Designing a minibinder against a SiaC family protein

The site on this bacterial SiaC family regulatory phosphoprotein domain-containing protein poses a mixed chemical problem. Leucine, methionine and tyrosine side chains lie among many acidic ones, so a binder must cover nonpolar surface while accommodating the charges around it. All structures and binding effects described here come from computation, and none has been measured.

Target sequence: MNLFLIESSETTPQIRFDEEAHYLEIIGESYPENTAKFYNPLFDRITQYLATPGGKKLAVDLLLAYFNSSSLKVFMNLFDLLNEAAKKGAAIEVNWYFEAGNDLSQEYGLEFKEDLDALRFSVLQKEG

Starting binder, 82 residues: DDDDDDDDDDDADLTPEERARKMEKVRRQAYNRLEAMAEAISKGGTPQDRRVLRIQSRAFARALKTANLKLAREILRQLRRQ

In silico complex, binder last:
């Protein structure tokens, strides 16, 4: 079972990447002290996954209550990576969830969606 | 005095004039930071740094266009915590 799991902390989200299930989940708040140190292991794992035959399919769910500008850059890089894979035929779906009243998260989800031309990207209000 | 000690308090009770005044203060502060970011990026930024600036600028402009003071303040806080 290829499971990549990081538990949430006060400043970093929970990350669950289940390669066997073709599923990535990022939930919580993101303002890590060292953004690259926190996220680089995930990017390494995703890059390796996308290069395998099984990496032609991925569902991604994000629910971020807050994130700083360095995390915003990470999400843009992630979505660019997935968008390029989608251009090459990978079946990738990204669901950006926001809680009711979280205008910041909703607004950035819409901004990410606007810049993507191949990736299936949905901005969805989280059901209670 | 340029400080606003009522951040996010009782926005529902603001008159239209008070809301506009608070929004103008947030606008000035956010644009000062966006301009400083643009200057820093011109001296050594990456394409992704420029894209972050573009996205934050557009999000803020939409908050102004929709008179969404809460969102404008949240974006300003984000700009301050680069």
């Amino acid at each position: 079972m290829n499971l990549f799991l990081i538990e949430s902390s006060e400043t970093t989200p929970q990350i669950r990447f289940d390669e066997e299930a073709h599923y990535l989940e990022i939930i919580g708040e993101s303002y890590p002290e060292n953004t690259a140190k926190f996220y680089n292991p995930l990017f390494d794992r995703i890059t390796q996954y996308l290069a395998t035959p099984g990496g032609k399919k991925l569902a991604v769910d994000l629910l971020l209550a807050y994130f700083n500008s360095s995390s915003l850059k990470v999400f843009m890089n992630l979505f660019d990576l997935l968008n390029e894979a989608a251009k090459k035929g990978a079946a990738i779906e990204v669901n950006w969830y926001f809680e009711a009243g979280n205008d910041l998260s909703q607004e950035y989800g819409l901004e990410f969606k606007e810049d993507l031309d191949a990736l299936r990207f949905s901005v969805l209000q989280k059901e209670g | 005095d340029d400080d606003d000690d009522d951040d996010d308090d009782d926005d529902a009770d603001l008159t239209p004039e008070e809301r506009a005044r608070k929004m103008e203060k947030v606008r000035r502060q956010a644009y000062n930071r966006l301009e400083a970011m643009a200057e820093a990026i011109s001296k050594g930024g990456t394409p992704q740094d420029r894209r972050v600036l573009r996205i934050q600028s557009r999000a803020f402009a939409r908050a102004l266009k929709t008179a969404n003071l809460k969102l404008a303040r949240e974006i300003l806080r984000q700009l301050r915590r680069q």

The binder meets the target mainly through its second and third helices. Each round makes one mutation in the working design, the best so far, and is judged against it.

Q: What does Q to H at position 82, the binder's C-terminus, do?

A: Predicted affinity is essentially unchanged. Glutamine hydrogen bonds to target S69, whereas histidine only grazes N68, S69 and S70, and binder L71 loses touch with target E107. A hydrogen bond at a mobile chain end may be worth little. Q82 stays.

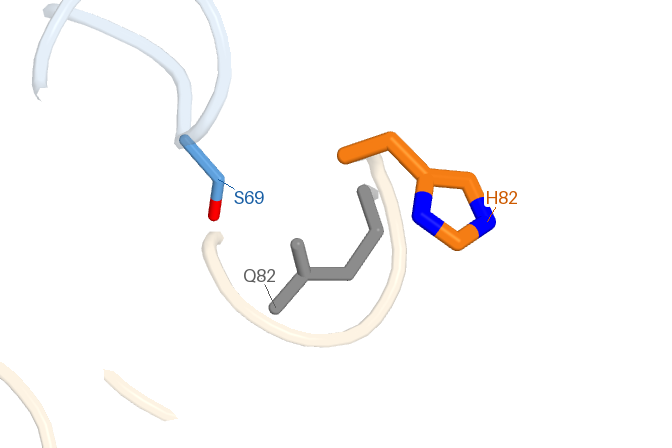
Q to H at position 82 near target S69, with the old side chain gray, the new one orange and target residues blue. Here and below, any dashes link polar atoms that lie close in one sampled model; the description keeps to bonds found in a majority of the models.

Q: How does E to A at position 74, in the third helix, fare?

A: The mutation is computed to be favorable and joins the working design. Both residues rest against target L104, so the contacts alone do not explain the gain. Plausibly, alanine removes a negative charge from beside a leucine on an acidic surface, and it also suits a helix well.

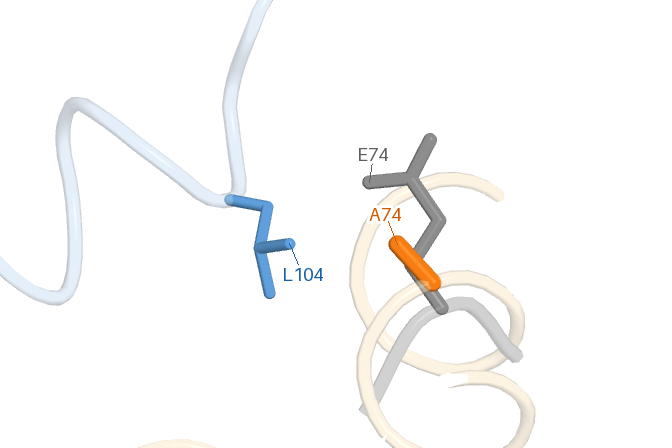
E to A at position 74, with target L104.

Q: What follows from R to E at position 77, one turn further along?

A: The two versions perform about equally in silico, and R77 remains. Either side chain merely brushes target Y66. This position seems too peripheral for even a charge reversal to matter.

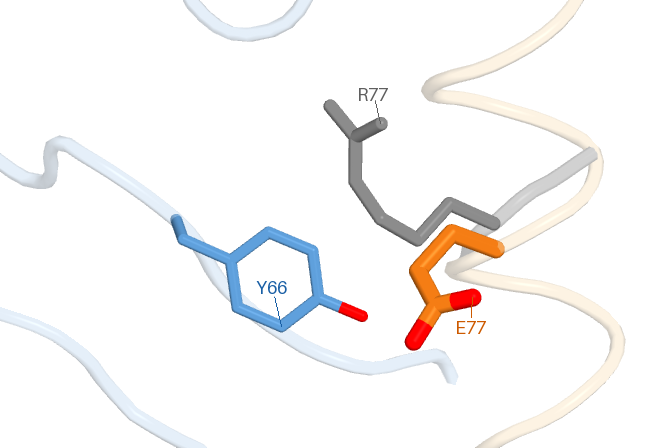
R to E at position 77, with target Y66.

Q: What is the effect of A to H at position 59, in the second helix?

A: Predicted affinity falls sharply, so alanine is retained. Alanine lies against target E107, and histidine reaches Y108 as well. Elsewhere, binder V52 gains target L72 and binder R77 gains a backbone hydrogen bond with Y66, but binder Q56 no longer leans on Y108. The rigid, polar ring may fit poorly here and disturb its neighbors. Extra contacts need not mean a better interface.

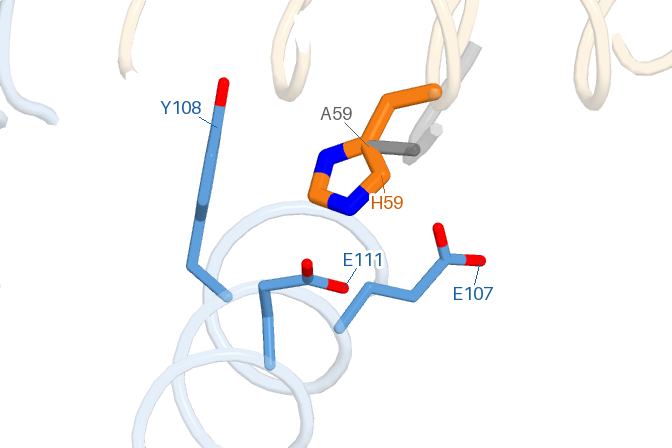
A to H at position 59, with target E107, Y108 and E111.

Q: How does Q to W at position 56, also in the second helix, compare?

A: It outperforms the working design in silico and is carried forward. Glutamine hydrogen bonds to target S69 and lies against L72 and Y108. Tryptophan instead rests on S69 and hydrogen bonds to Y108. Around it, binder V52 picks up target L72 and binder Q82 bonds to S69, while binder Q48 loses its bond to D80 and binder Q78 draws away from target N68 and Y108. The indole probably helps by covering a broad surface while still offering a hydrogen bond donor.

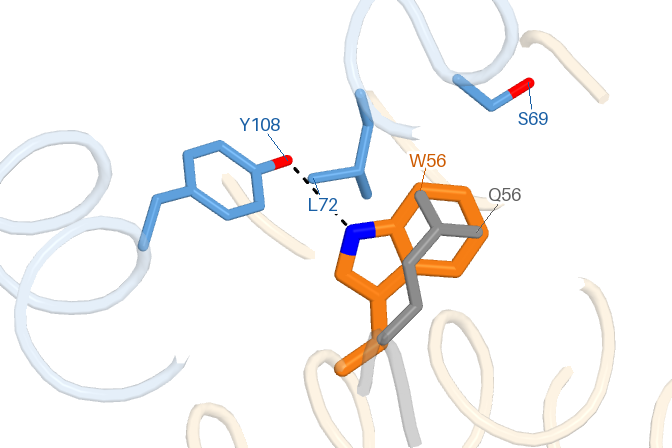
Q to W at position 56, with target S69, L72 and Y108.

Q: What about L to H at position 71, early in the third helix?

A: The change is predicted to destabilize the complex severely and is dropped. Leucine nestles against target D103, L104 and E107, whereas the histidine variant cannot be placed reliably on the target. Despite the two acids, this spot likely calls for a nonpolar group that can meet L104 and the carbon portions of its neighbors.

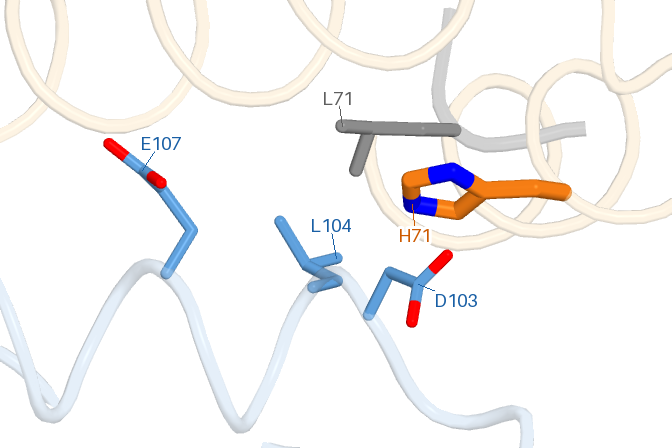
L to H at position 71, with target D103, L104 and E107.

Q: What happens with I to A at position 55, in the middle of the second helix?

A: The variant is far inferior by the score, and isoleucine stays. I55 spans target M76, Y108 and E111, and with alanine no dependable binding arrangement emerges. A lone methyl group presumably leaves a gap over the nonpolar center of the site.

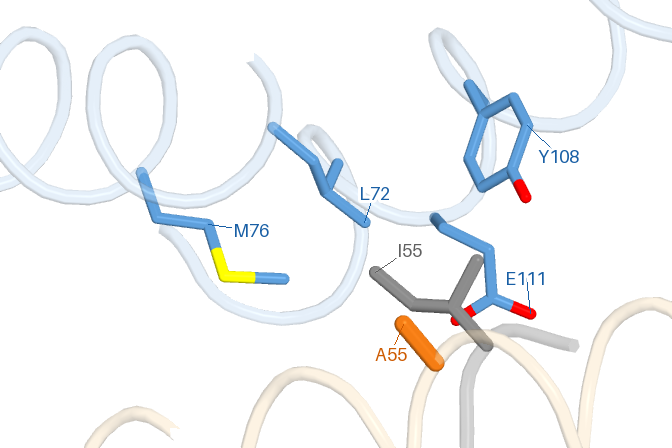
I to A at position 55, with target L72, M76, Y108 and E111.

Q: How does the binder respond to V to R at position 52, a turn earlier?

A: It underperforms badly in silico, so valine is kept. V52 sits against target L72, K73 and M76, while the arginine variant's placement is too uncertain to interpret. The target is acidic overall, but here a long cation would probably crowd nonpolar residues and be repelled by K73.

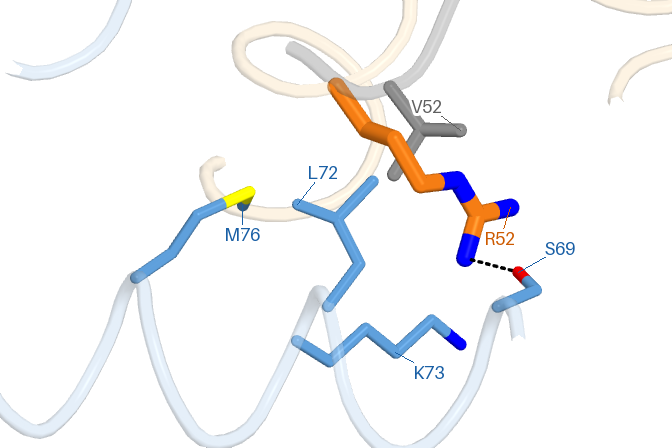
V to R at position 52, with target S69, L72, K73 and M76.

Q: What does R to L at position 81, late in the third helix, do?

A: The computed effect is neutral, and R81 stays. Arginine hydrogen bonds to target Y66, which leucine scarcely reaches, and binder R58 also loses its close fit against target E111. The Y66 bond appears dispensable, perhaps because water competes well at the rim.

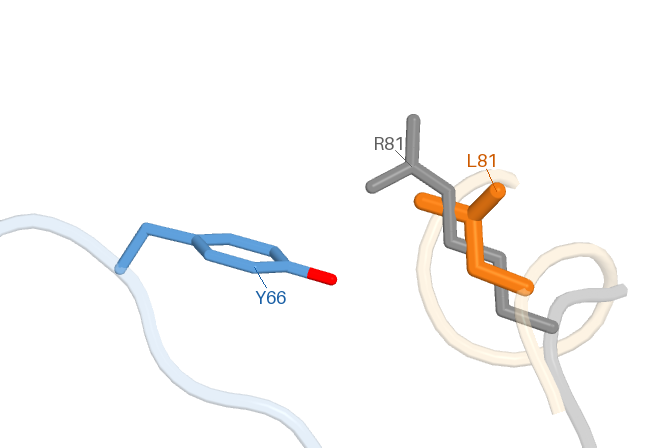
R to L at position 81, with target Y66.

Q: Returning to the second helix, how does A to I at position 59 fare?

A: Predicted affinity rises, and I59 enters the working design. Where alanine meets only target E107, isoleucine contacts L104, E107, Y108 and E111. Binder I75 also settles against L104, although binder V52 loses M76. A branched aliphatic side chain seems to fill space that alanine leaves empty, without the polar ring that histidine brings.

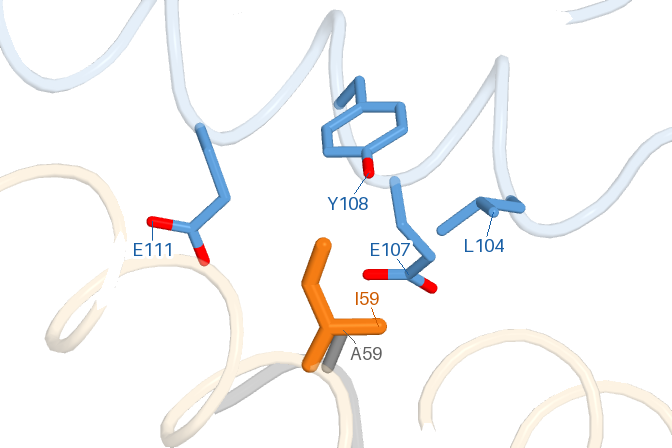
A to I at position 59, with target L104, E107, Y108 and E111.

Q: And I to Y at position 59?

A: This is computed to be strongly unfavorable, so I59 holds. Isoleucine's fit among target L104, E107, Y108 and E111 gives way to a complex that cannot be modelled with confidence. Taken with the histidine result, this suggests a space that accepts aliphatic bulk but is the wrong shape for a flat ring bearing a polar group.

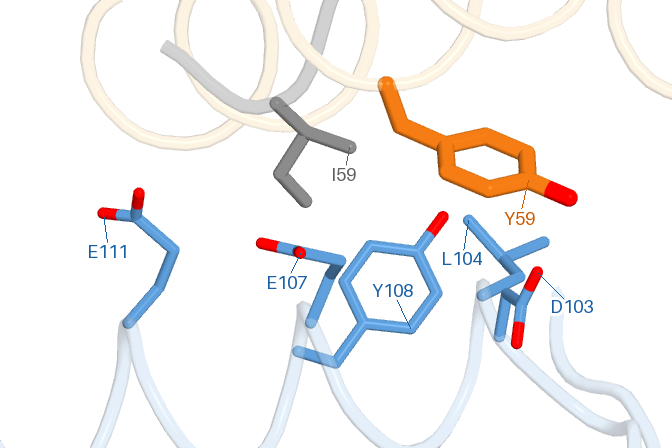
I to Y at position 59, with target D103, L104, E107, Y108 and E111.

Q: What comes of Q to D at position 48, at the start of the second helix?

A: Predicted affinity holds level, and Q48 remains. Glutamine touches target K73 and M76 and hydrogen bonds to N77. The shorter aspartate keeps K73 and the N77 bond but misses M76. That contact seems to count for little, and the added charge brings no evident benefit.

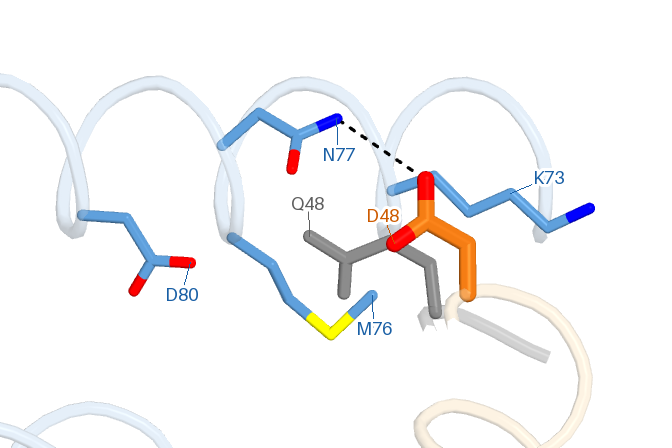
Q to D at position 48, with target K73, M76, N77 and D80.

Q: How does K to E at position 65, late in the second helix, compare?

A: It is about equal by the score and is not adopted. Neither residue makes lasting contact with the target, which probably explains why the sign of the charge is unimportant.

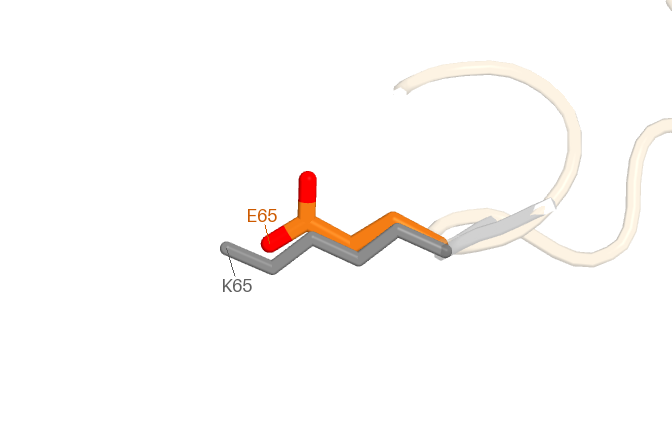
K to E at position 65, with no target residue close enough to draw.

Q: What is the effect of Q to E at position 78, in the third helix?

A: The complex is predicted to be about as stable as before, so Q78 stays. Glutamine hydrogen bonds to the backbone of target F67. Glutamate, lacking the amide donor, instead bonds to and rests against Y66, while binder A74 and I75 both lose L104. The new contacts may offset the lost ones.

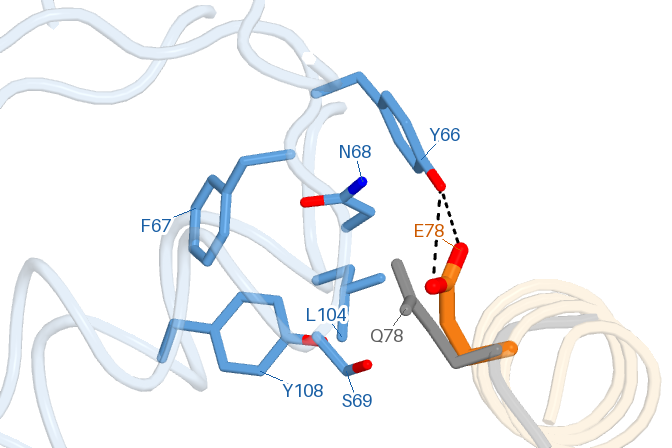
Q to E at position 78, with target Y66, F67, N68, S69, L104 and Y108.

Q: What does I to V at position 75, in the same helix, do?

A: There is no clear difference in silico, and isoleucine is retained. Valine, one carbon smaller, only skims target L104, on which isoleucine rests. Binder Q78 meanwhile gains contact with L104 and a hydrogen bond to Y108, which may compensate.

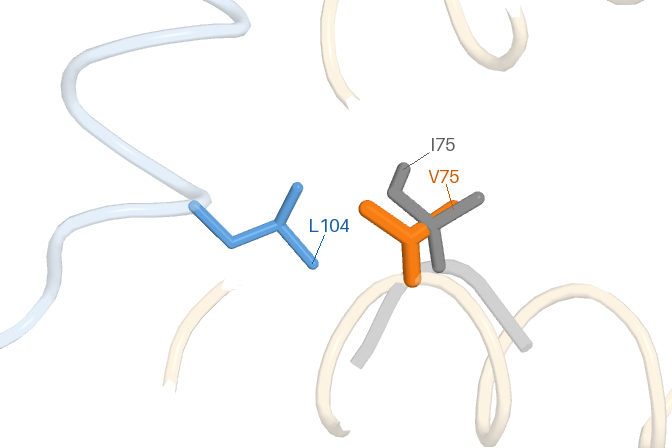
I to V at position 75, with target L104.

Q: What about I to Q at position 75?

A: The mutation is computed to be unfavorable and is set aside. Glutamine still reaches target L104, but the hydrogen bond from binder N68 to target D103 disappears. Since valine is tolerated, the likely problem is a polar amide against leucine, with exact size mattering less.

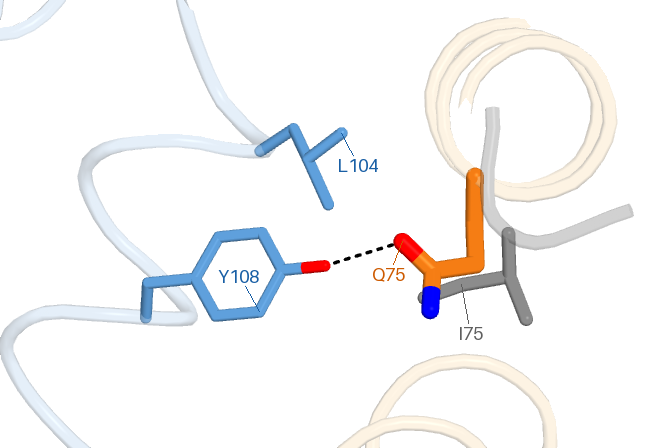
I to Q at position 75, with target L104 and Y108.

Q: How does Q to M at position 48 fare?

A: It ties with the working design in silico, and Q48 again stays. Methionine keeps the contacts with target K73 and M76 but gives up the N77 hydrogen bond. Elsewhere, binder W56 gains target L72 and binder Q78 bonds to Y108. With amide, acid and thioether all comparable, this edge position appears permissive.

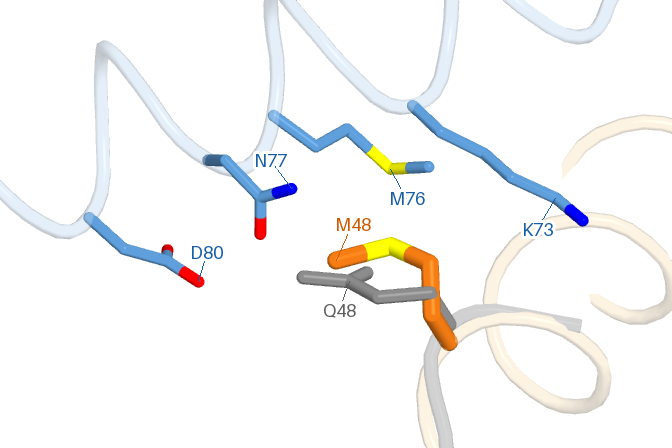
Q to M at position 48, with target K73, M76, N77 and D80.

Q: What follows from K to R at position 25, in the first helix?

A: Predicted affinity hardly moves, and K25 is kept. Both side chains are positive and neither steadily engages the target, so the interface is unlikely to register the swap.

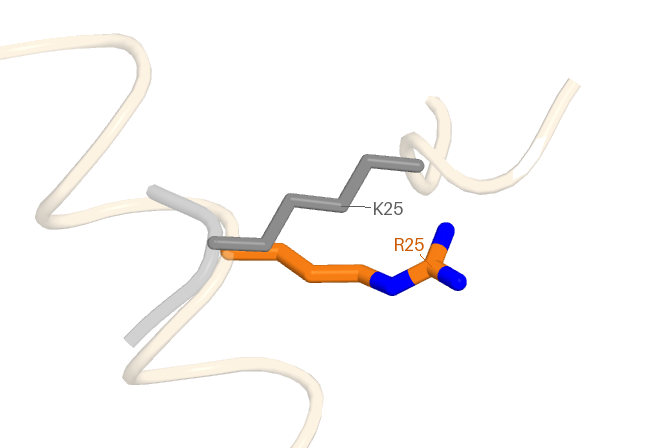
K to R at position 25, with no target residue close enough to draw.

Q: And R to K at position 27, in the same helix?

A: This too is computed to be neutral, leaving R27 in place. The charge is preserved, and neither residue has a persistent partner on the target.

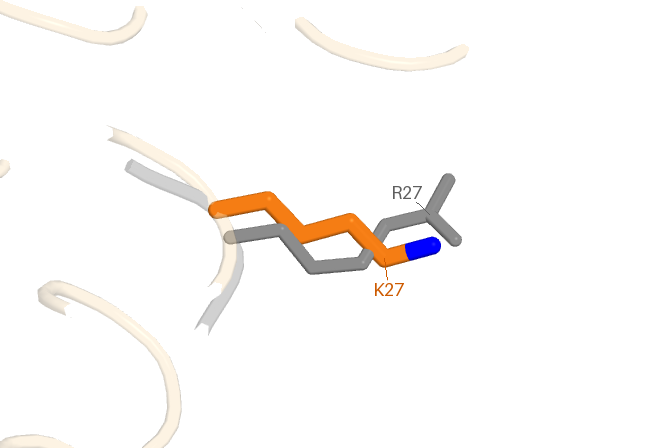
R to K at position 27, with no target residue close enough to draw.

The best design overall carries E to A at position 74, Q to W at position 56 and A to I at position 59. It is far superior to the starting binder by the score, and its interface is modelled with confidence.

Final binder: DDDDDDDDDDDADLTPEERARKMEKVRRQAYNRLEAMAEAISKGGTPQDRRVLRIWSRIFARALKTANLKLARAILRQLRRQ

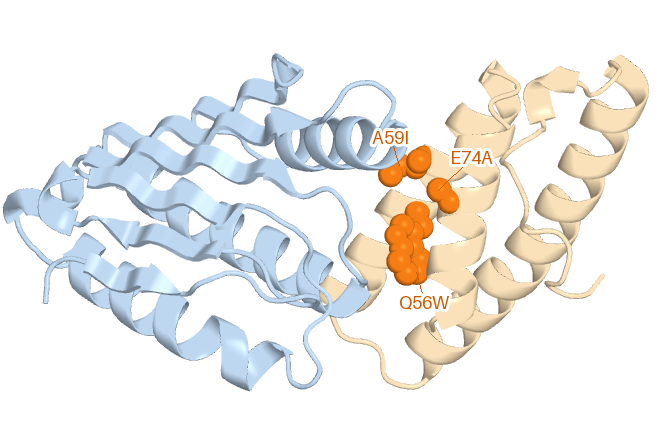
The final complex, with the target pale blue, the binder pale orange and the side chains that differ from the start as orange spheres.

For this target, the predictions favor a largely nonpolar core on the binder's second helix: valine at 52 against target L72 and K73, isoleucine at 55 and 59 around Y108, and tryptophan at 56 to cover S69 and hydrogen bond to Y108. On the third helix, they favor surrounding target L104 with leucine at 71, alanine at 74, and isoleucine or valine at 75.

Salt bridges border this core in the model. Binder R51, R54, R58 and R62 pair with the acidic strip of target D80, E107, E111, E114 and D115, and binder D49 pairs with K73, though no round tests these positions. Binder positions 48, 77, 78, 81 and 82 at the rim, and 25, 27 and 65 away from the target, tolerate the substitutions tried without a predicted gain. The predictions argue against arginine at 52, shrinking 55 to alanine, aromatic rings like histidine or tyrosine at 59, and polar or charged residues like histidine at 71, glutamate at 74 or glutamine at 75 beside target L104.